Researcher: The target is the mRNA interferase RelE/StbE from Pasteurellaceae: MTYSLVLSSTFTKMFKRIDIRQGERILAFLLDNIDGCEDPRAHGKQLKGELRDKWSYRIGDYRVLASIDDGVVTVTATEVDHRKQVYKRR

The starting nanobody, numbered sequentially along its chain: QVQLQESGGGLVQAGGSLRLSCAASGSIFRKIIFGWYRQAPGKQRELVAVIVKSLTNEADSVKGRFTISRDNAKNTVYLQMDSLRPEDTAVYYCNAITGGGNARRYWGQGTQVTVSS

Computed backbone of the complex, before any changes:
């Protein structure tokens, strides 16, 4: 059983504001470690509190927030930003 | 292994348009990030566009003028270049990054784009 990566519209909008070279690094991470993986939780950390249904992946100074749906075997990347800004939205 | 072959370069007047193609062959997995880089004489190679699945982005210097796209049936990636300027003159390289736990980067031979005023 392997998970499919889906990129949300919110992620896509936020991604376009990121430096394109850093964006390439982020996409390479998601492609190499998340899309088609058997255990998307092994690559990230579960968030706490009200966001405990969300997971975070770190790529350099950036974080990708994601939801993992085991029913449809999908990881949805929902947000990406510089680590300070992502944590501000808690 | 991925092989990449660019085509579509040439001489075009400023304000004109050109469409580059990058044919991909070899061990093509569905997990490939494609990109276009360019290198002008005496300058460092710079990333101008990237595509993975349906997500695309273009560098700020070309945003609104260049558009990356792909045709999965033909394993071909395109760079549509509109409103060309003399500063867009460069050798354009197609690039692929494969995944699967052994990320690797592949380059094409490049195609020359020359924009005259």
């Amino acid at each position: 059983m392997t998970y499919s990566l889906v990129l949300s519209s919110t992620f896509t909008k936020m991604f376009k504001r990121i430096d394109i070279r850093q964006g390439e690094r982020i996409l390479a991470f998601l492609l190499d470690n998340i899309d088609g993986c058997e255990d998307p939780r092994a690559h990230g950390k579960q968030l706490k509190g009200e966001l405990r249904d969300k997971w975070s992946y770190r790529i350099g100074d950036y974080r990708v927030l994601a939801s993992i749906d085991d029913g449809v075997v999908t990881v949805t990347a929902t947000e990406v930003d510089h680590r300070k800004q992502v944590y501000k939205r808690r | 292994q991925v092989q990449l072959q660019e085509s579509g370069g040439g001489l075009v007047q400023a304000g004109g348009s050109l469409r580059l193609s990058c044919a991909a062959s070899g061990s093509i997995f569905r997990k490939i990030i494609f990109g276009w880089y360019r290198q002008a004489p005496g300058k460092q190679r710079e990333l101008v566009a990237v595509i993975v699945k349906s997500l695309t982005n273009e560098a700020d210097s070309v945003k609104g003028r260049f558009t990356i796209s792909r045709d999965n049936a033909k394993n071909t990636v395109y760079l549509q270049m509109d409103s060309l300027r003399p500063e867009d003159t460069a050798v354009y390289y197609c690039n692929a990054i494969t995944g699967g736990g052994n990320a690797r980067r592949y380059w094409g031979q490049g195609t020359q784009v020359t924009v005259s005023s």

Modeller: Every structure and outcome here is a computed prediction, with no laboratory measurement behind it.

Researcher: The first candidate is A to K at position 103 in CDR3, where alanine grazes target D32. What does that do to binding?

Modeller: Predicted binding is essentially unchanged, so the starting design remains the running best. Lysine forms a salt bridge with D32, but binder G101 and N102 lose their backbone hydrogen bonds to it, which may cancel the gain.

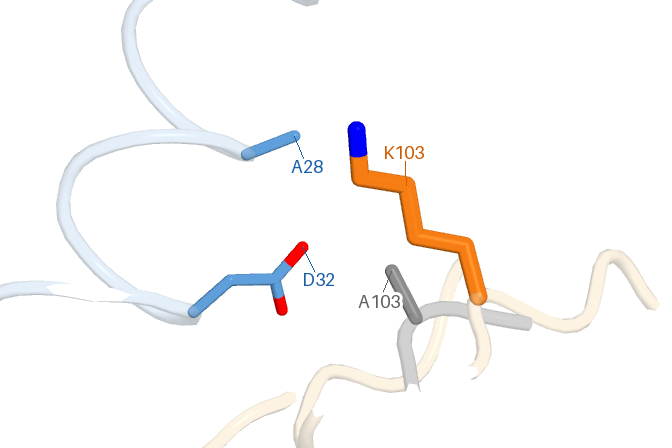
A to K at position 103 near target A28 and D32, with the old side chain gray, the new one orange and target residues blue. Only one of the repeated predictions is pictured each time, with dashes for its possible hydrogen bonds; the discussion ignores those that don't recur across predictions.

Researcher: Binder G101 hydrogen-bonds to target D32 through its backbone. Does G to H at position 101 enhance affinity?

Modeller: No, predicted affinity is diminished. Histidine finds no lasting contact, and binder N102 also loses its bond to D32. The bulky ring may unsettle the loop.

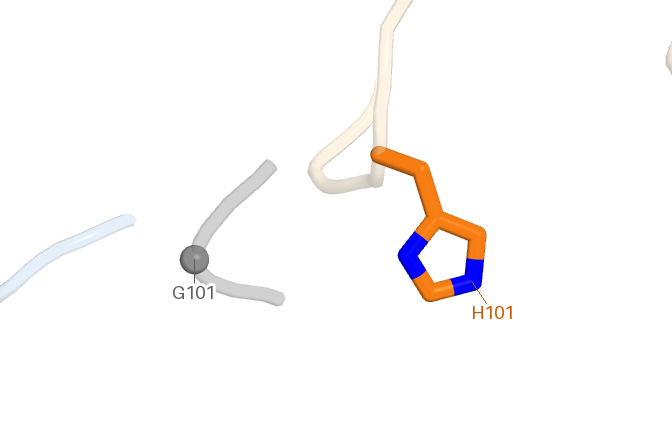
G to H at position 101, with the old binder overlaid on the new pose and no target residue close enough to draw.

Researcher: In CDR3, R105 forms a salt bridge with target E24. Is R to L at position 105 expected to raise or reduce affinity?

Modeller: It is expected to reduce it greatly, and no reliable binding arrangement emerges. Leucine cannot pair with a carboxylate, so the lost bridge is a likely cause.

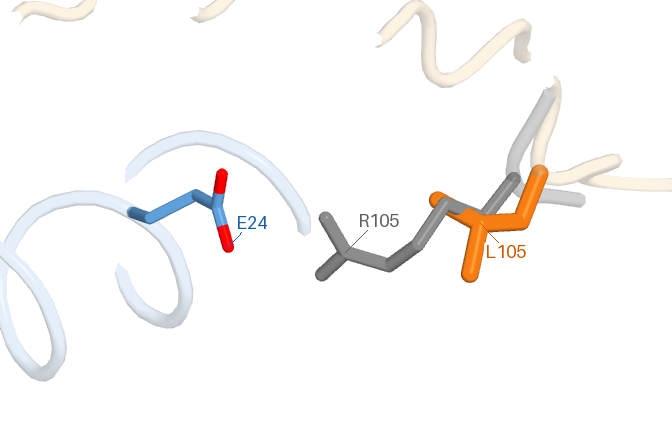
R to L at position 105 beside target E24, with the variant overlaid on the earlier design's pose.

Researcher: The backbone of binder G100 also hydrogen-bonds to target D32. Is G to R at position 100 favourable?

Modeller: Yes, it is predicted to be favourable, and this becomes the running best. Yet arginine only brushes D32 and the hydrogen bond is gone, so the contacts don't explain the gain.

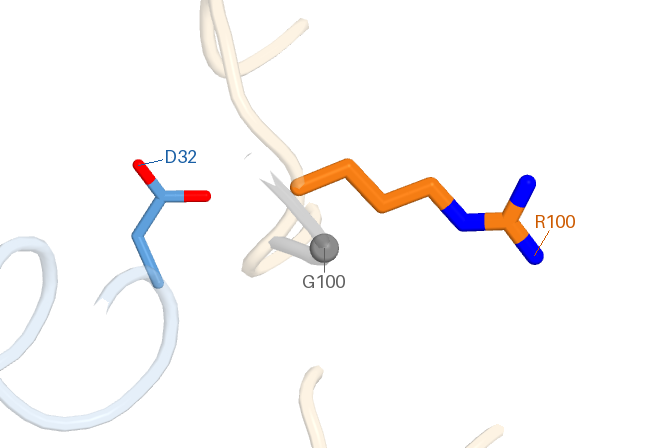
G to R at position 100 beside target D32.

Researcher: In CDR2, N57 rests against target F15 and K16. Could N to L at position 57 give a tighter hold?

Modeller: No, the modelled hold is far looser. Leucine keeps both contacts and adds target I20, but binder L55 loses target F11, and binder K63 loses its hydrogen bond to the K16 backbone. This spot may need asparagine's polar amide more than extra hydrophobic surface.

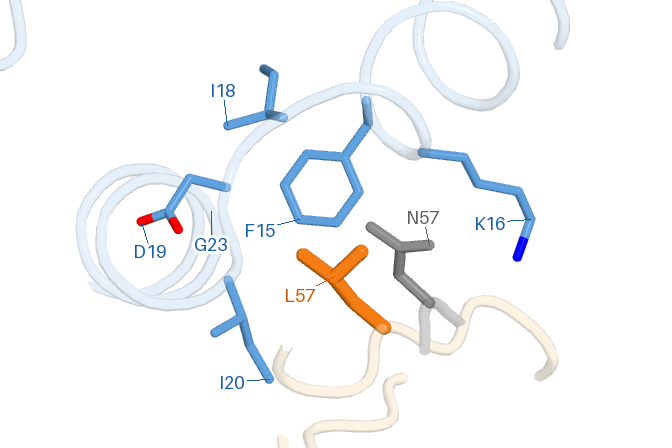
N to L at position 57 among target F15, K16, I18, D19, I20 and G23.

Researcher: G99 in CDR3 lightly touches target L31 and D32. How does G to R at position 99 alter the interaction?

Modeller: The predicted interaction is diminished. Arginine lies more fully against both residues, but forms no salt bridge. The added contact doesn't explain the decline, though the loop may need glycine's flexibility here.

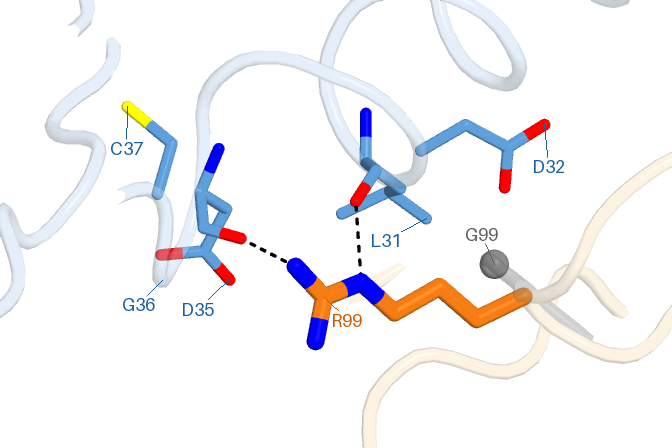
G to R at position 99 near target L31, D32, D35, G36 and C37.

Researcher: In the running best, binder G101 only grazes target D32. What follows from G to L at position 101?

Modeller: Predicted binding becomes weaker. The new residue's backbone hydrogen-bonds to D32, but binder L55 loses target F11. As with histidine, a large side chain here may disturb how the binder sits.

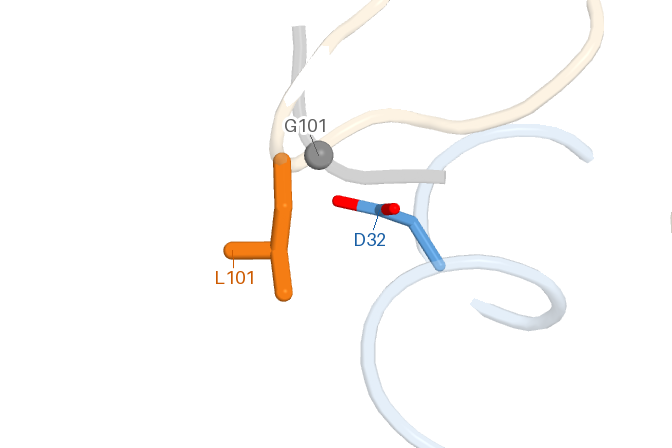
G to L at position 101 beside target D32.

Researcher: E58 in CDR2 makes slight contact with target I20. Does E to Y at position 58 show enhanced affinity?

Modeller: No, computed affinity falls sharply. Tyrosine makes no more of I20, while binder T56 loses a hydrogen bond to target K16 and binder A59 comes away from I20. The ring, or the missing negative charge, may shift this stretch of CDR2.

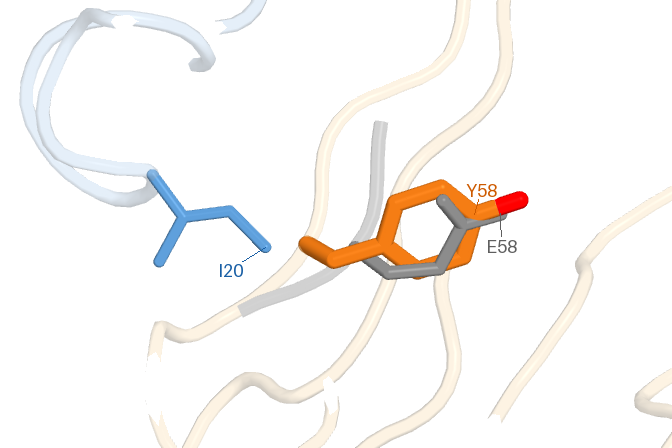
E to Y at position 58 beside target I20.

Researcher: Next come two CDR2 mutations together, K to R at position 53 and L to V at position 55. K53 hydrogen-bonds to the backbone of target L5, and L55 sits against target L7, F11, T12, F15 and L27. Is the pair expected to raise or reduce affinity?

Modeller: It is expected to raise it, and both mutations join the running best. Arginine keeps the L5 bond and adds a salt bridge with target D35. Valine retains only L7, T12 and F15, but binder V50 now reaches target F15, and binder E58 forms a salt bridge with target K16. Arginine's reach and a closer fit around the smaller valine could both help, so neither gets the credit alone.

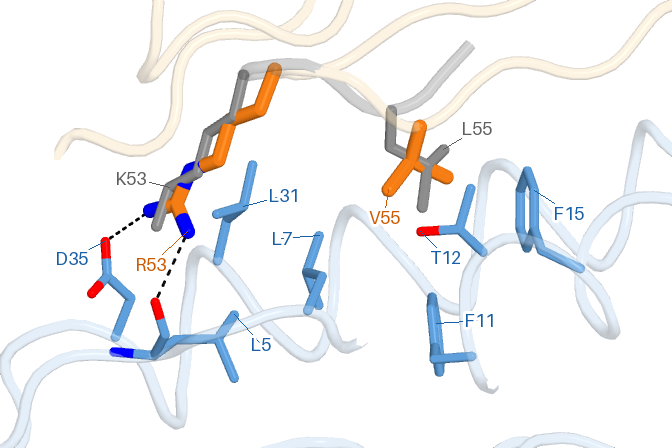
K to R at position 53 and L to V at position 55, with target L5, L7, F11, T12, F15, L31 and D35.

Researcher: Binder G101 still just skims target D32. Is G to P at position 101 a favourable change?

Modeller: It is predicted to be neutral and is not kept. Proline has no steady target contact, while binder V55 gains target F11. Since this rigid, compact residue is tolerated, the trouble with histidine and leucine is more plausibly bulk than lost flexibility.

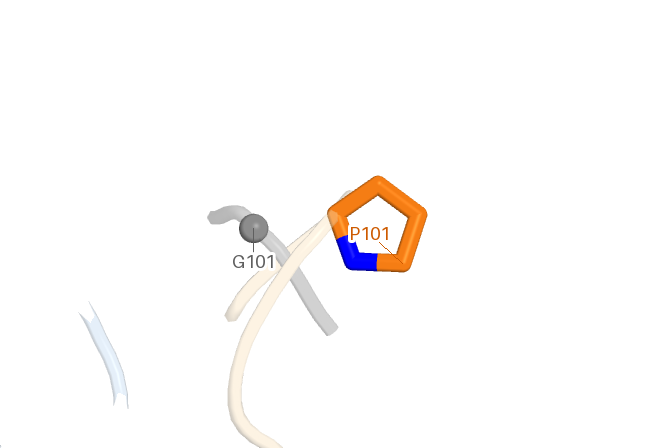
G to P at position 101, with no target residue close enough to draw.

Researcher: Now take A to L at position 59 with R to N at position 105. Binder A59 rests on target I20, and R105 pairs with target E24. Could these tighten the hold?

Modeller: No, the predicted hold is looser, and the binder docks differently. Leucine has no consistent contact, while asparagine lies against E24 and hydrogen-bonds to it. Losing the charge pair again may matter, but the two mutations cannot be separated.

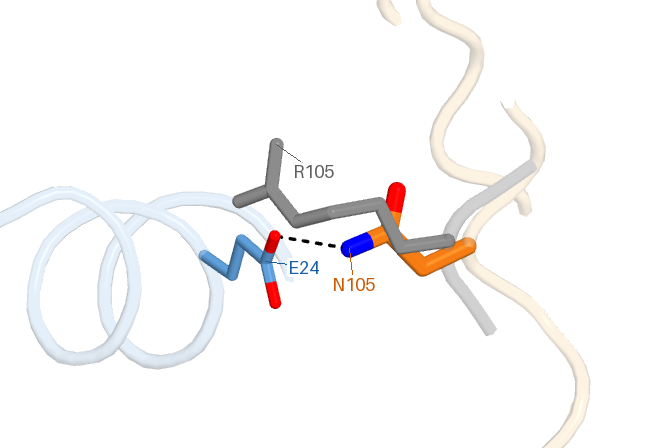
R to N at position 105 beside target E24, with the old binder overlaid on the new pose.

Researcher: Binder N57 now hydrogen-bonds to the backbones of target F15, K16 and I18, while still resting on F15 and K16. How does N to D at position 57 alter the interaction?

Modeller: The modelled interaction is diminished. Aspartate keeps the packing but loses those hydrogen bonds, and binder E58 loses its bridge to K16. Neither aspartate nor leucine has a side chain that can donate to backbone carbonyls, which probably explains why both fall short.

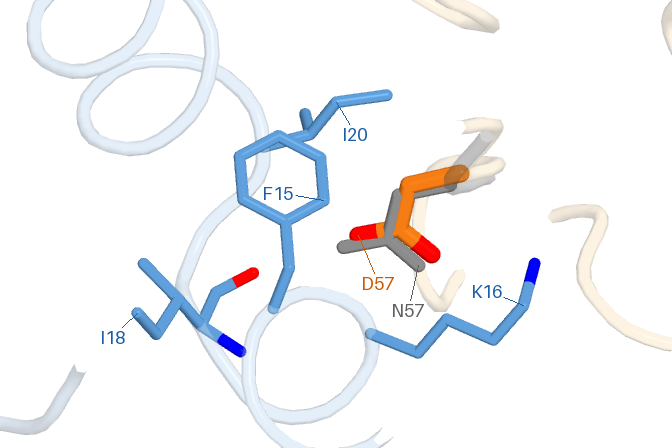
N to D at position 57 among target F15, K16, I18 and I20.

Researcher: Binder A103 has only glancing contact with target D32. What consequence does A to S at position 103 have?

Modeller: Predicted binding stays about the same, so alanine remains. Serine hydrogen-bonds to D32, as does the backbone of binder G101. Such bonds may add little because water competes for the same groups.

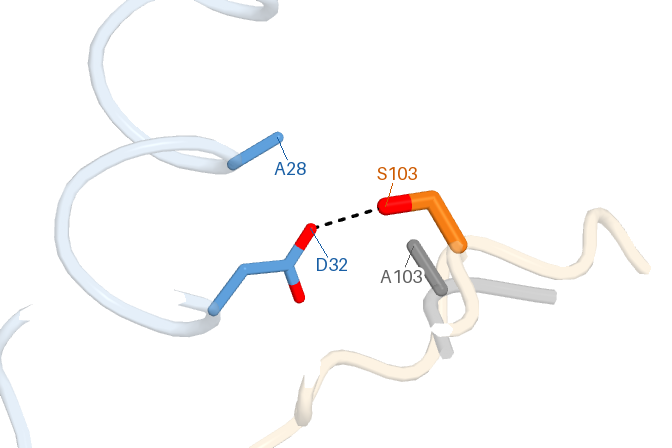
A to S at position 103 near target A28 and D32.

Researcher: T56 in CDR2 hydrogen-bonds to target K16 through both backbone and side chain. Does T to V at position 56 enhance affinity?

Modeller: No, predicted affinity is comparable, and threonine stays. Valine keeps the backbone bond, but the hydroxyl's bond disappears, along with the salt bridge from binder E58 to K16. Both therefore look dispensable.

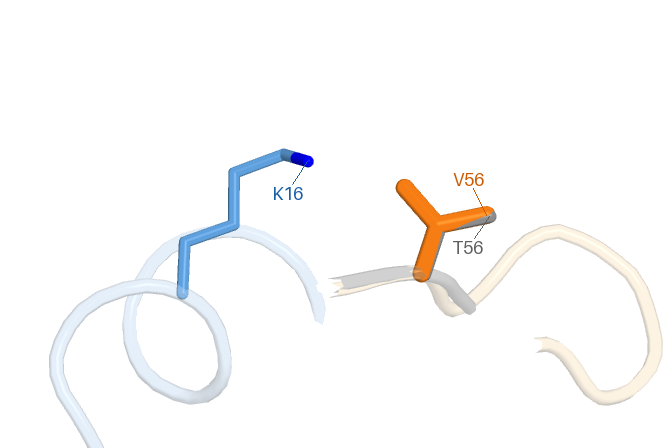
T to V at position 56 beside target K16.

Researcher: V52 in CDR2 lies against target L27 and L31. Is V to L at position 52 expected to enhance or reduce affinity?

Modeller: It is expected to enhance it, giving a new running best. Leucine keeps both contacts and reaches target L7. Binder K31 also gains a salt bridge with target D35, and binder V55 picks up target F11. The longer side chain probably fills the space among the three target leucines better.

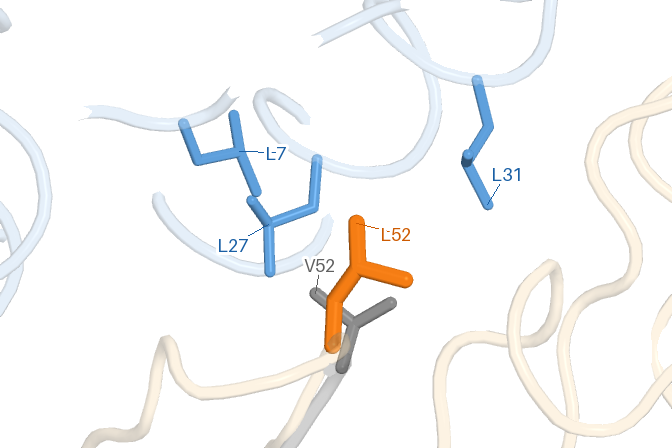
V to L at position 52 among target L7, L27 and L31.

Researcher: Consider I to L at position 28 in CDR1 with R to S at position 100. Binder I28 has no steady contact, and R100 merely brushes target D32. Is that combination favourable?

Modeller: It is predicted to be neutral, and neither mutation is kept. Both positions engage the target as little as before, while binder N102 regains its backbone bond to D32. Position 100 may not need a positive charge, though the paired mutation leaves that uncertain.

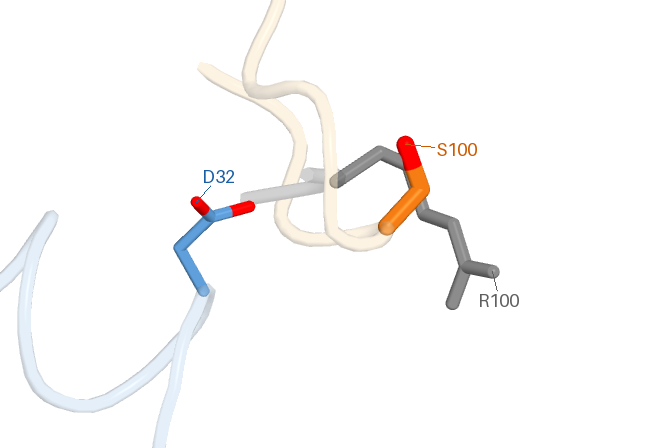
R to S at position 100 beside target D32.

Researcher: Which design is best overall?

Modeller: The one combining V to L at position 52, K to R at 53, L to V at 55 and G to R at 100. Its interface is confidently modelled, and its predicted binding is far better than the starting design's: QVQLQESGGGLVQAGGSLRLSCAASGSIFRKIIFGWYRQAPGKQRELVAVILRSVTNEADSVKGRFTISRDNAKNTVYLQMDSLRPEDTAVYYCNAITGRGNARRYWGQGTQVTVSS

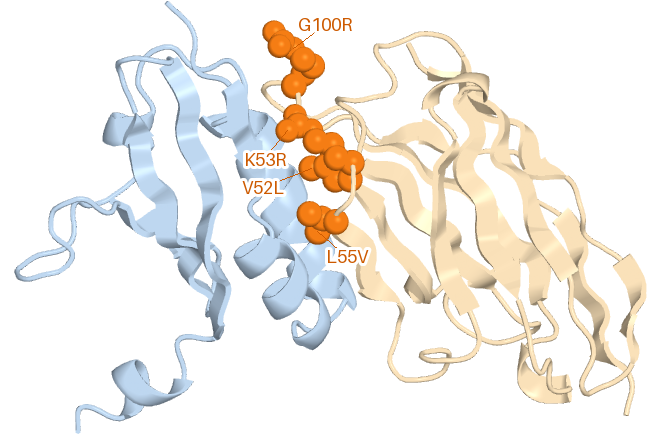
The whole final complex, with the target pale blue, the binder pale orange and the side chains that differ from the start as orange spheres.

Researcher: What does this target want from a binder?

Modeller: The predictions favour well-fitted hydrophobic side chains over target L7, F11, F15, I20, L27 and L31, supplied by binder I33, L47, V50, L52, V55 and A59. They also favour asparagine at binder position 57 for the backbone of target F15, K16 and I18, and arginine at 105 for target E24, which binder Y37 also hydrogen-bonds. Positive residues at binder positions 31 and 53 pair with target D35, though their separate contributions are untested.

On the binder, the predictions argue against replacing N57 or R105, putting tyrosine at 58, or adding large side chains at 99 or 101. Extra polar bonds from CDR3 to target D32 bring no predicted gain.